Engineer: The target is L-2-amino-thiazoline-4-carboxylic acid hydrolase from unclassified Candidatus Hydrogenedentes, possibly a single domain of it: MIASTEFIWVYNELFRFLEEQGDETNVIGFWEGIRENFLGNLRDYIREDGIRGMHKYWSHTLGEEGGRHHITAYDDELFVLDMHDCPSAKLVHHSGRVEPYTSYCEHCRWLYPPLIREFGYEVDFDIISCEKGRCRMTVRKPEAEQGESE

The starting minibinder is: SRRRRRKREAARLFYNIMSFPAERLFRENDPDAFRKFLQAILRVMSFSDDLADYREVFRETLERLRRGDDLRDAFNFFSRRLREAYERFINQ

Predicted structure:
């Protein structure tokens, strides 16, 4: 999480620069590095509280960043985050400060789903419209629906 | 305070995000790419007081390269000054 909107522009320019220096694998490698080195707080929340930890993390983080979002489900089995108005993606596409990196929203797909899968969860990440700041992440505990039917 | 904790978290994130690509470009021994990296990031850094120390590190490093510092000297300066700026943020 970067608390300042100017860091969002830095992300966009860095992604563009990295792809320009080679190809998309340069950007993916950087995103993997972010996941491994910067998301310790998220890892701690999940390690301690599972899906409820994810709720704590994103409720805190999204409350700080603004934007419209909807956490439509959270319990021990299911977590759904519906992003309706992502401030990050909208700032990149509508501020006029930067040329939007075409795959800007892919960084979230490379950061959060793989991290959450490390804990054994199933994760679906749907980038509905990066330009409009819309995406949805669905996290399921794999044993909830696979338990023996009695 | 909550505001100060968030400022320290943002400062740590920025420091680590910039250190990773800078270190890679140094290891690849590509002074032109390193200069372009600094220029690209500096262009979009705002005139925020929260980032002023970091922005000055980018500016000074670019000036050293312009005056003829080799990549090793410029990177060592960048790395040291970036860490110093970070430490000032976290010790506020």
């Amino acid at each position: 999480m970067i608390a300042s909107t100017e860091f969002i522009w830095v992300y966009n320019e860095l992604f563009r620069f990295l792809e320009e220096q080679g190809d998309e694998t340069n950007v993916i490698g950087f995103w993997e590095g972010i996941r491994e080195n910067f998301l310790g707080n998220l890892r701690d929340y999940i390690r301690e509280d599972g899906i409820r930890g994810m709720h704590k993390y994103w409720s805190h983080t999204l409350g700080e960043e603004g934007g419209r979002h909807h956490i439509t489900a959270y319990d021990d089995e299911l977590f759904v985050l519906d992003m309706h108005d992502c401030p990050s993606a909208k700032l990149v596409h509508h501020s006029g400060r930067v040329e939007p990196y075409t795959s800007y929203c892919e960084h979230c797909r490379w950061l959060y789903p793989p991290l959450i899968r490390e804990f054994g969860y199933e994760v679906d990440f749907d980038i509905i419209s990066c330009e409009k700041g819309r995406c949805r992440m669905t996290v399921r505990k794999p044993e909830a629906e696979q338990g023996e039917s009695e | 305070s909550r505001r100060r904790r968030r400022k320290r978290e943002a400062a740590r994130l920025f420091y680590n995000i910039m250190s990773f690509p800078a270190e890679r470009l140094f290891r690849e021994n590509d002074p032109d790419a390193f200069r372009k990296f600094l220029q690209a990031i500096l262009r979009v850094m705002s005139f925020s007081d929260d980032l002023a120390d970091y922005r000055e590190v980018f500016r000074e490093t670019l000036e050293r390269l312009r005056r003829g510092d080799d990549l090793r000297d410029a990177f060592n300066f960048f790395s040291r000054r970036l860490r110093e700026a970070y430490e000032r943020f976290i010790n506020q």

Analyst: Every structure and binding outcome discussed here is a computational prediction, not a measurement.

Engineer: Does K36L, in the binder's second helix, help or hurt predicted binding?

Analyst: It hurts badly. Binder K36 only grazes target F17, and with leucine the binder has no reliable modelled placement on the target. Leucine might seem a natural partner for an aromatic ring, and that faint original contact does not explain so large a drop. The starting design remains the incumbent.

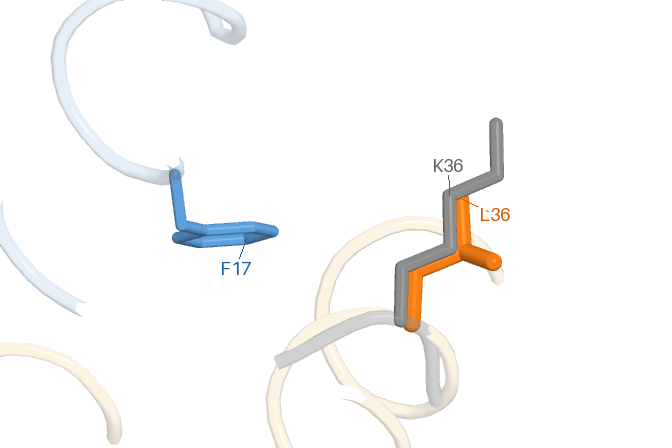
K36L near target F17, with the old side chain in gray, the new one in orange and target residues in blue. Here and below, any dashes link polar atoms that lie close in one sampled model; some don't hold up in repeat predictions, and the text doesn't count them.

Engineer: Is I41A, in the same helix, expected to make this a better binder?

Analyst: No, a far worse one. Binder I41 rests against target V10 and L14, a hydrophobic patch on a helix. With alanine, the complex cannot be modelled with confidence. A lone methyl group probably leaves empty the space that the branched isoleucine fills, so I41 stays.

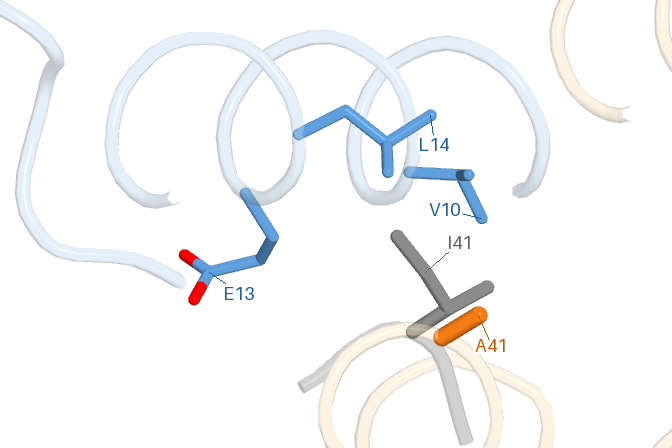
I41A with target V10, E13 and L14.

Engineer: Up, down, or flat: predicted binding after S48P?

Analyst: Sharply down. Binder S48, in the loop after the second helix, hydrogen-bonds to target E6, and the proline variant has no dependable docked position. Proline has neither a hydroxyl nor a backbone NH to offer a carboxylate, and it restricts the loop's shape. Either could be the cause, and the serine is kept.

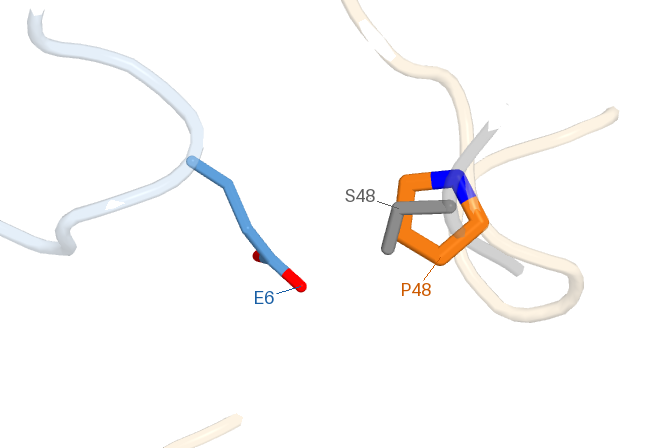
S48P beside target E6.

Engineer: Does L51F, further along that loop, reduce the binder's computed affinity for the target?

Analyst: No, it raises it. Binder L51 lies against target E6 and F7, while the phenylalanine concentrates on F7. Elsewhere, binder F14 loses contact with target V10. The gain therefore seems to come from a better fit, perhaps one aromatic ring against another, rather than from wider contact. The L51F variant becomes the incumbent.

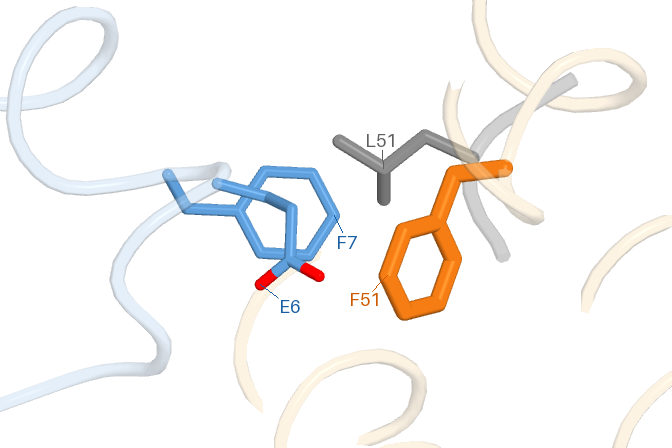
L51F with target E6 and F7.

Engineer: Is the F47L variant, also in that loop, predicted to bind the target more strongly?

Analyst: No, it appears to bind much more weakly. Neither side chain has a lasting contact with the target, yet the binder shifts position. Binder R12, L13 and P21 pick up target F38, F7 and L18 respectively, while binder M18 leaves target V10 and binder F20 leaves target G33. The ring may support the binder's own shape, though that is an inference. F47 stays.

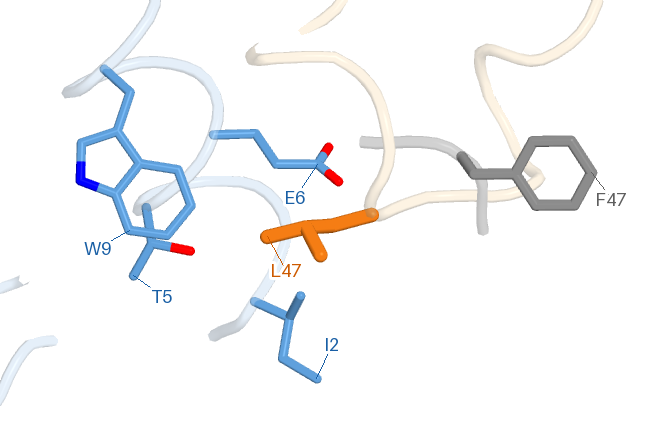
F47L near target I2, T5, E6 and W9, with the old binder superimposed on the new pose.

Engineer: In the binder's first helix, does F20Y help or hurt in the prediction?

Analyst: Neither. Binder F20 lies over target F30 and G33, where glycine's lack of a side chain leaves room for a ring. Tyrosine keeps both and extends to target F38, while binder V44 loses touch with target W9. The hydroxyl seems to be tolerated without a net benefit, and the incumbent is unchanged.

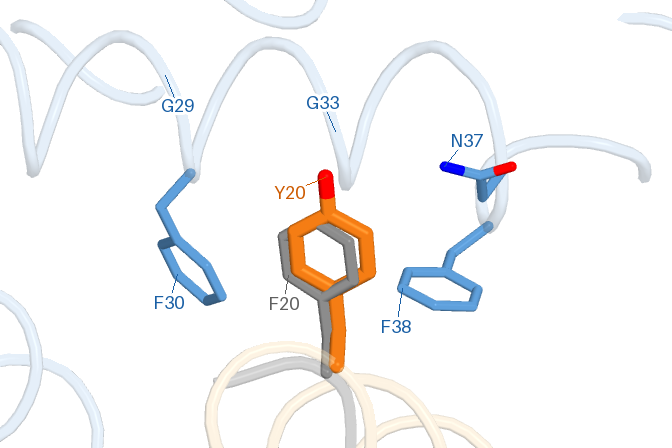
F20Y with target G29, F30, G33, N37 and F38.

Engineer: Does L13Y+N16L+L25F, all in the first helix, make this a better binder as modelled?

Analyst: No, a worse one. Binder L13 only brushes target I2, A3 and Y11, whereas tyrosine settles against I2, Y11 and F38 and hydrogen-bonds to Y11. Binder position 16 still meets target F38, and position 25 still meets target F17. Binder R6 also gains a salt bridge to target E64, and binder F14 regains target V10. These richer contacts do not account for the decline, and no single edit can be blamed. None is carried forward.

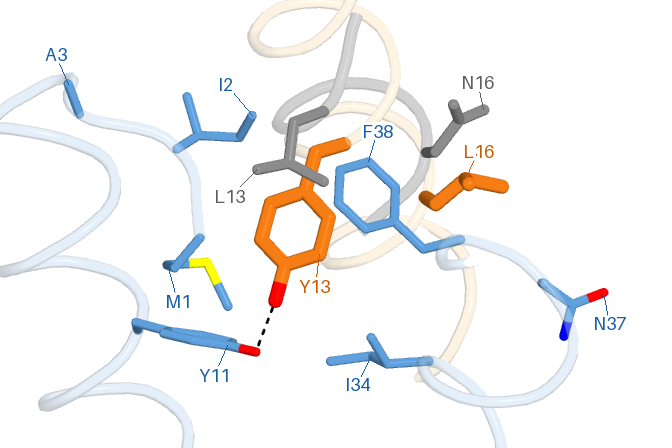
L13Y and N16L with target M1, I2, A3, Y11, I34, N37 and F38.

Engineer: After R24Y, late in the first helix, is computed binding up, down, or flat?

Analyst: Down, by a wide margin. In the incumbent, binder R24 hydrogen-bonds to target N26. With tyrosine, the prediction cannot settle on how the proteins meet. A stiff ring may be unable to reproduce the reach and hydrogen bonding of a flexible arginine, so the edit is dropped.

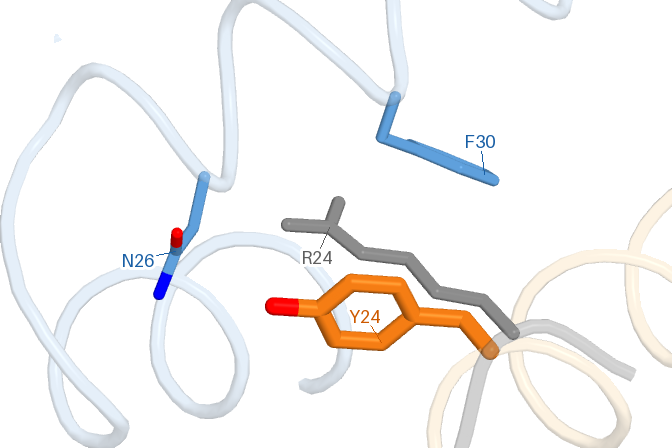
R24Y near target N26 and F30.

Engineer: Does R24T reduce the binder's predicted affinity?

Analyst: Yes, it reduces it greatly. The hydrogen bond to target N26 disappears, and threonine finds no consistent partner. New contacts from binder R6, F14 and S48 to target E64, V10 and E6 do not compensate. Both tyrosine and threonine carry a hydroxyl, so a polar group alone seems insufficient here. Arginine's length, charge or both may matter, and it stays.

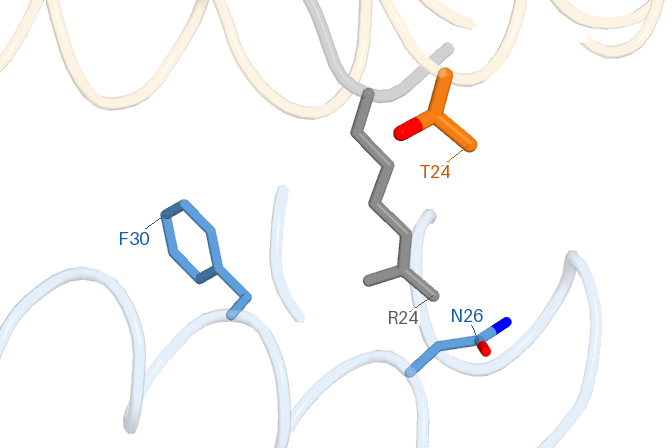
R24T near target N26 and F30.

Engineer: Is the R24L+L25I+R43Q variant predicted to bind more strongly?

Analyst: No, it appears far weaker, and its placement on the target is uncertain. In the incumbent, binder R24 bonds to target N26 and binder L25 touches target F17. Binder R43, in the second helix, forms a salt bridge with target E13, although it also sits near the like-charged target R16. Losing R24 could be enough, given the single edits there, but the other two edits cannot be judged separately. The incumbent stands.

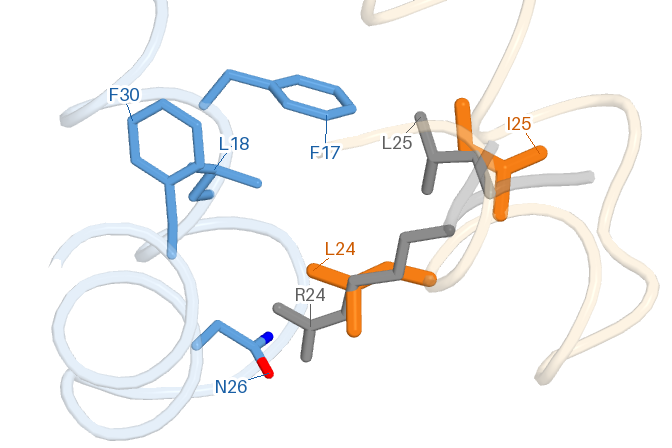
R24L and L25I with target F17, L18, N26 and F30, the variant superimposed on the earlier design's pose.

Engineer: Is E9K+F20Y+A33V expected to help or hurt?

Analyst: It helps. Binder E9, in the first helix, puts a negative charge close to target E64, and lysine replaces that with salt bridges to E64 and E65. Binder Y20 again adds target F38, while binder position 33, in the second helix, only skims target F17 and Q21 with either residue. Elsewhere, binder R6 pairs with target E65, and binder F14 and I41 gain target V10 and E13 respectively. Since F20Y alone made no predicted difference, the charge reversal is a plausible explanation, but it is not isolated. All three edits enter the incumbent.

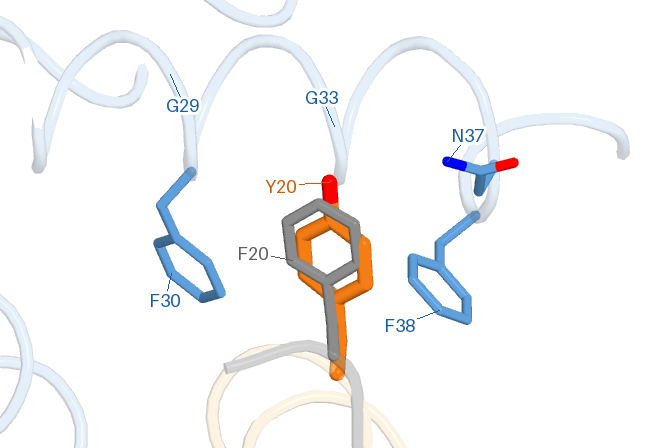
The F20Y edit of this candidate, with target G29, F30, G33, N37 and F38.

Engineer: Going by the prediction, does P21A make this a better binder?

Analyst: Yes, a far better one. Binder position 21 touches target L14 and F30 as either proline or alanine. Around it, binder I17 gains target F30, binder Y20 gains target I34 and binder R2 reaches target E64, while binder I41 loses target E13. Proline interrupts a helix's backbone hydrogen bonding, so alanine probably lets the first helix lie more snugly along the target while remaining small enough to fit. P21A joins the incumbent.

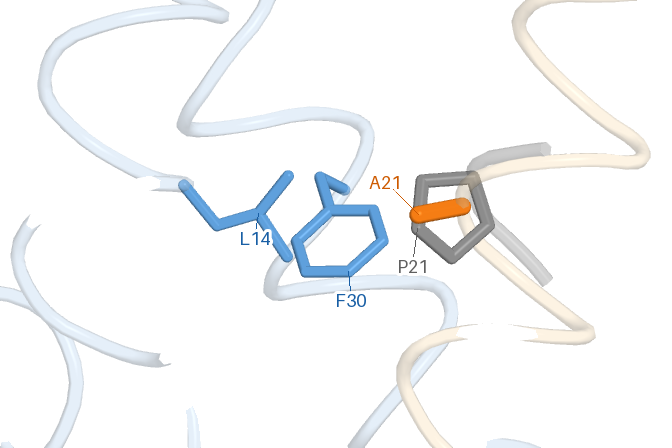
P21A with target L14 and F30.

Engineer: Up, down, or flat: modelled binding after R6N, near the start of that helix?

Analyst: Flat. Binder R6 leans on target E64 and forms a salt bridge with E65. Asparagine keeps the E64 contact and hydrogen-bonds to target H60, while binder R2 gains a salt bridge to E64. Binder K9 loses its link to target E65, and binder A10 takes over from L13 and I17 at target F7. The exchanges appear to balance, and the incumbent keeps R6.

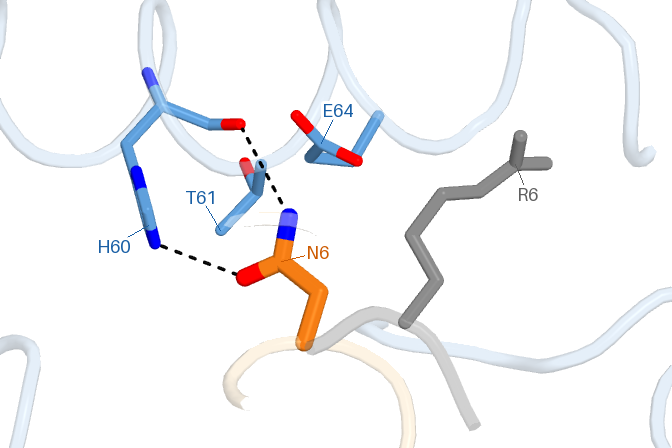
R6N with target H60, T61 and E64, the old binder superimposed on the new pose.

Engineer: Does L13D reduce the expected affinity?

Analyst: No, it leaves it about as is. Binder L13 now rests on target M1 and F7, whereas aspartate only comes lightly against target A3 and Y11. Binder K9 loses target E65 and binder I17 loses target F7. However, binder A10 meets that F7, binder M18 meets target Y11, and binder F14 forms a backbone hydrogen bond with Y11. Neighbours seem able to cover for the leucine, but with no gain the incumbent is retained.

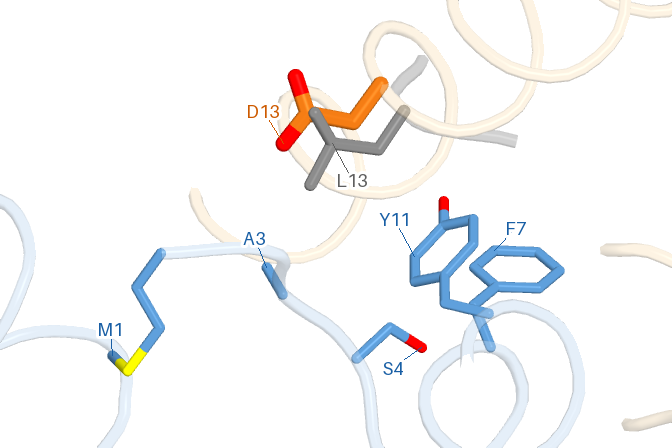
L13D with target M1, A3, S4, F7 and Y11.

Engineer: Is the F14I variant, one position along, predicted to bind more strongly?

Analyst: No, it appears comparable. Binder F14 spans target F7 and V10, and isoleucine keeps only F7. Binder R2 also slips off target E64. A smaller hydrophobic side chain seems adequate here, though it offers no advantage, so F14 stays.

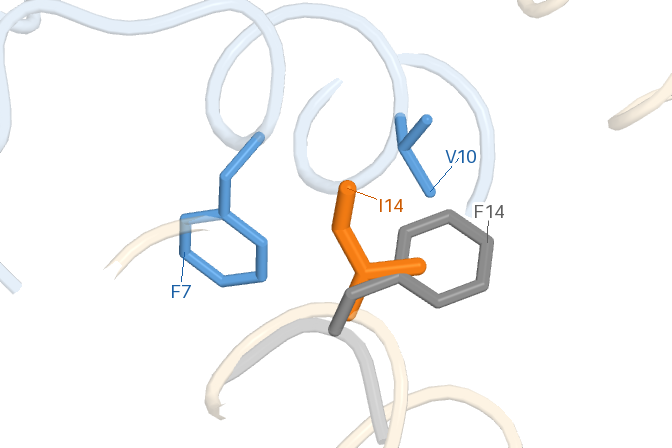
F14I with target F7 and V10.

Engineer: Does R6H+I17T+R24F help or hurt computed binding?

Analyst: It hurts. At binder position 6, histidine gives up the salt bridge to target E65 and makes only glancing contact with target M1, S4 and E65. Binder I17 nestles among target F7, Y11, F30 and I34, but the smaller, more polar threonine keeps only F7 and Y11. Binder R24 lies against target F30 in this incumbent, and phenylalanine adds target L18 and G29. Binder L25 and V33 gain target L18 and Q21, while binder R2 and K9 lose target E64 and E65 respectively. Weaker charge pairing, thinner hydrophobic contact and the loss of R24 could each contribute. These edits are not kept.

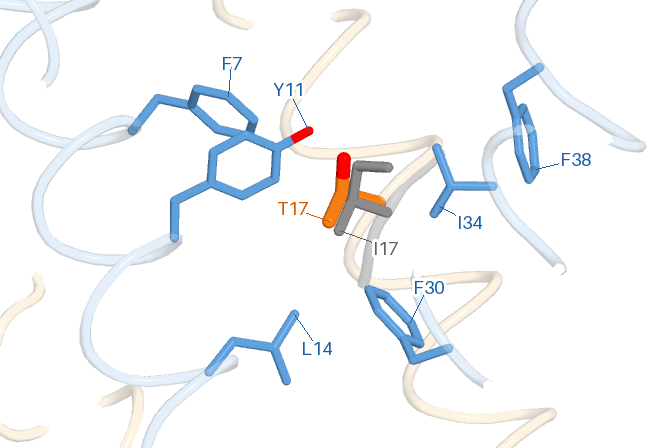
I17T with target F7, Y11, L14, F30, I34 and F38.

Engineer: Which design is best overall?

Analyst: The incumbent carrying E9K+F20Y+P21A+A33V+L51F. It is predicted to bind far better than the starting design, with a confidently modelled interface. Its sequence is: SRRRRRKRKAARLFYNIMSYAAERLFRENDPDVFRKFLQAILRVMSFSDDFADYREVFRETLERLRRGDDLRDAFNFFSRRLREAYERFINQ

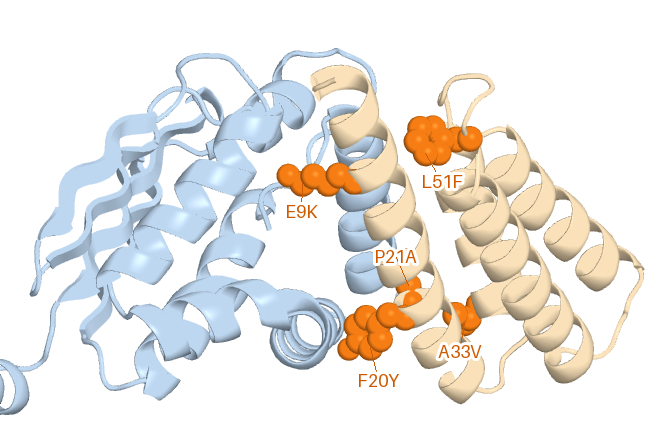
The whole final complex, with the target in pale blue, the binder in pale orange and side chains that differ from the start as orange spheres.

Engineer: What does this target want from a binder?

Analyst: The predictions favor hydrophobic cover for the target's helical surface around F7, V10, L14, F17 and F30. Binder I17, L25, F37 and I41 supply much of it, and position 41 needs more bulk than alanine. They favor alanine over proline at binder position 21, phenylalanine over leucine at 51, and either phenylalanine or tyrosine at 20.

Around that surface, they favor positive charge facing the target's glutamates, with binder K9 and R6 toward E64 and E65 and binder R43 toward E13. That support comes from contacts and combined edits, and asparagine does about as well at position 6. Binder positions 13 and 14 also have some latitude.

The predictions argue against replacing binder R24, putting proline at 48, or substituting leucine for K36 or F47, even though those last two residues have little direct contact with the target when edited. They also give no reason to prefer a design merely because it makes more contacts.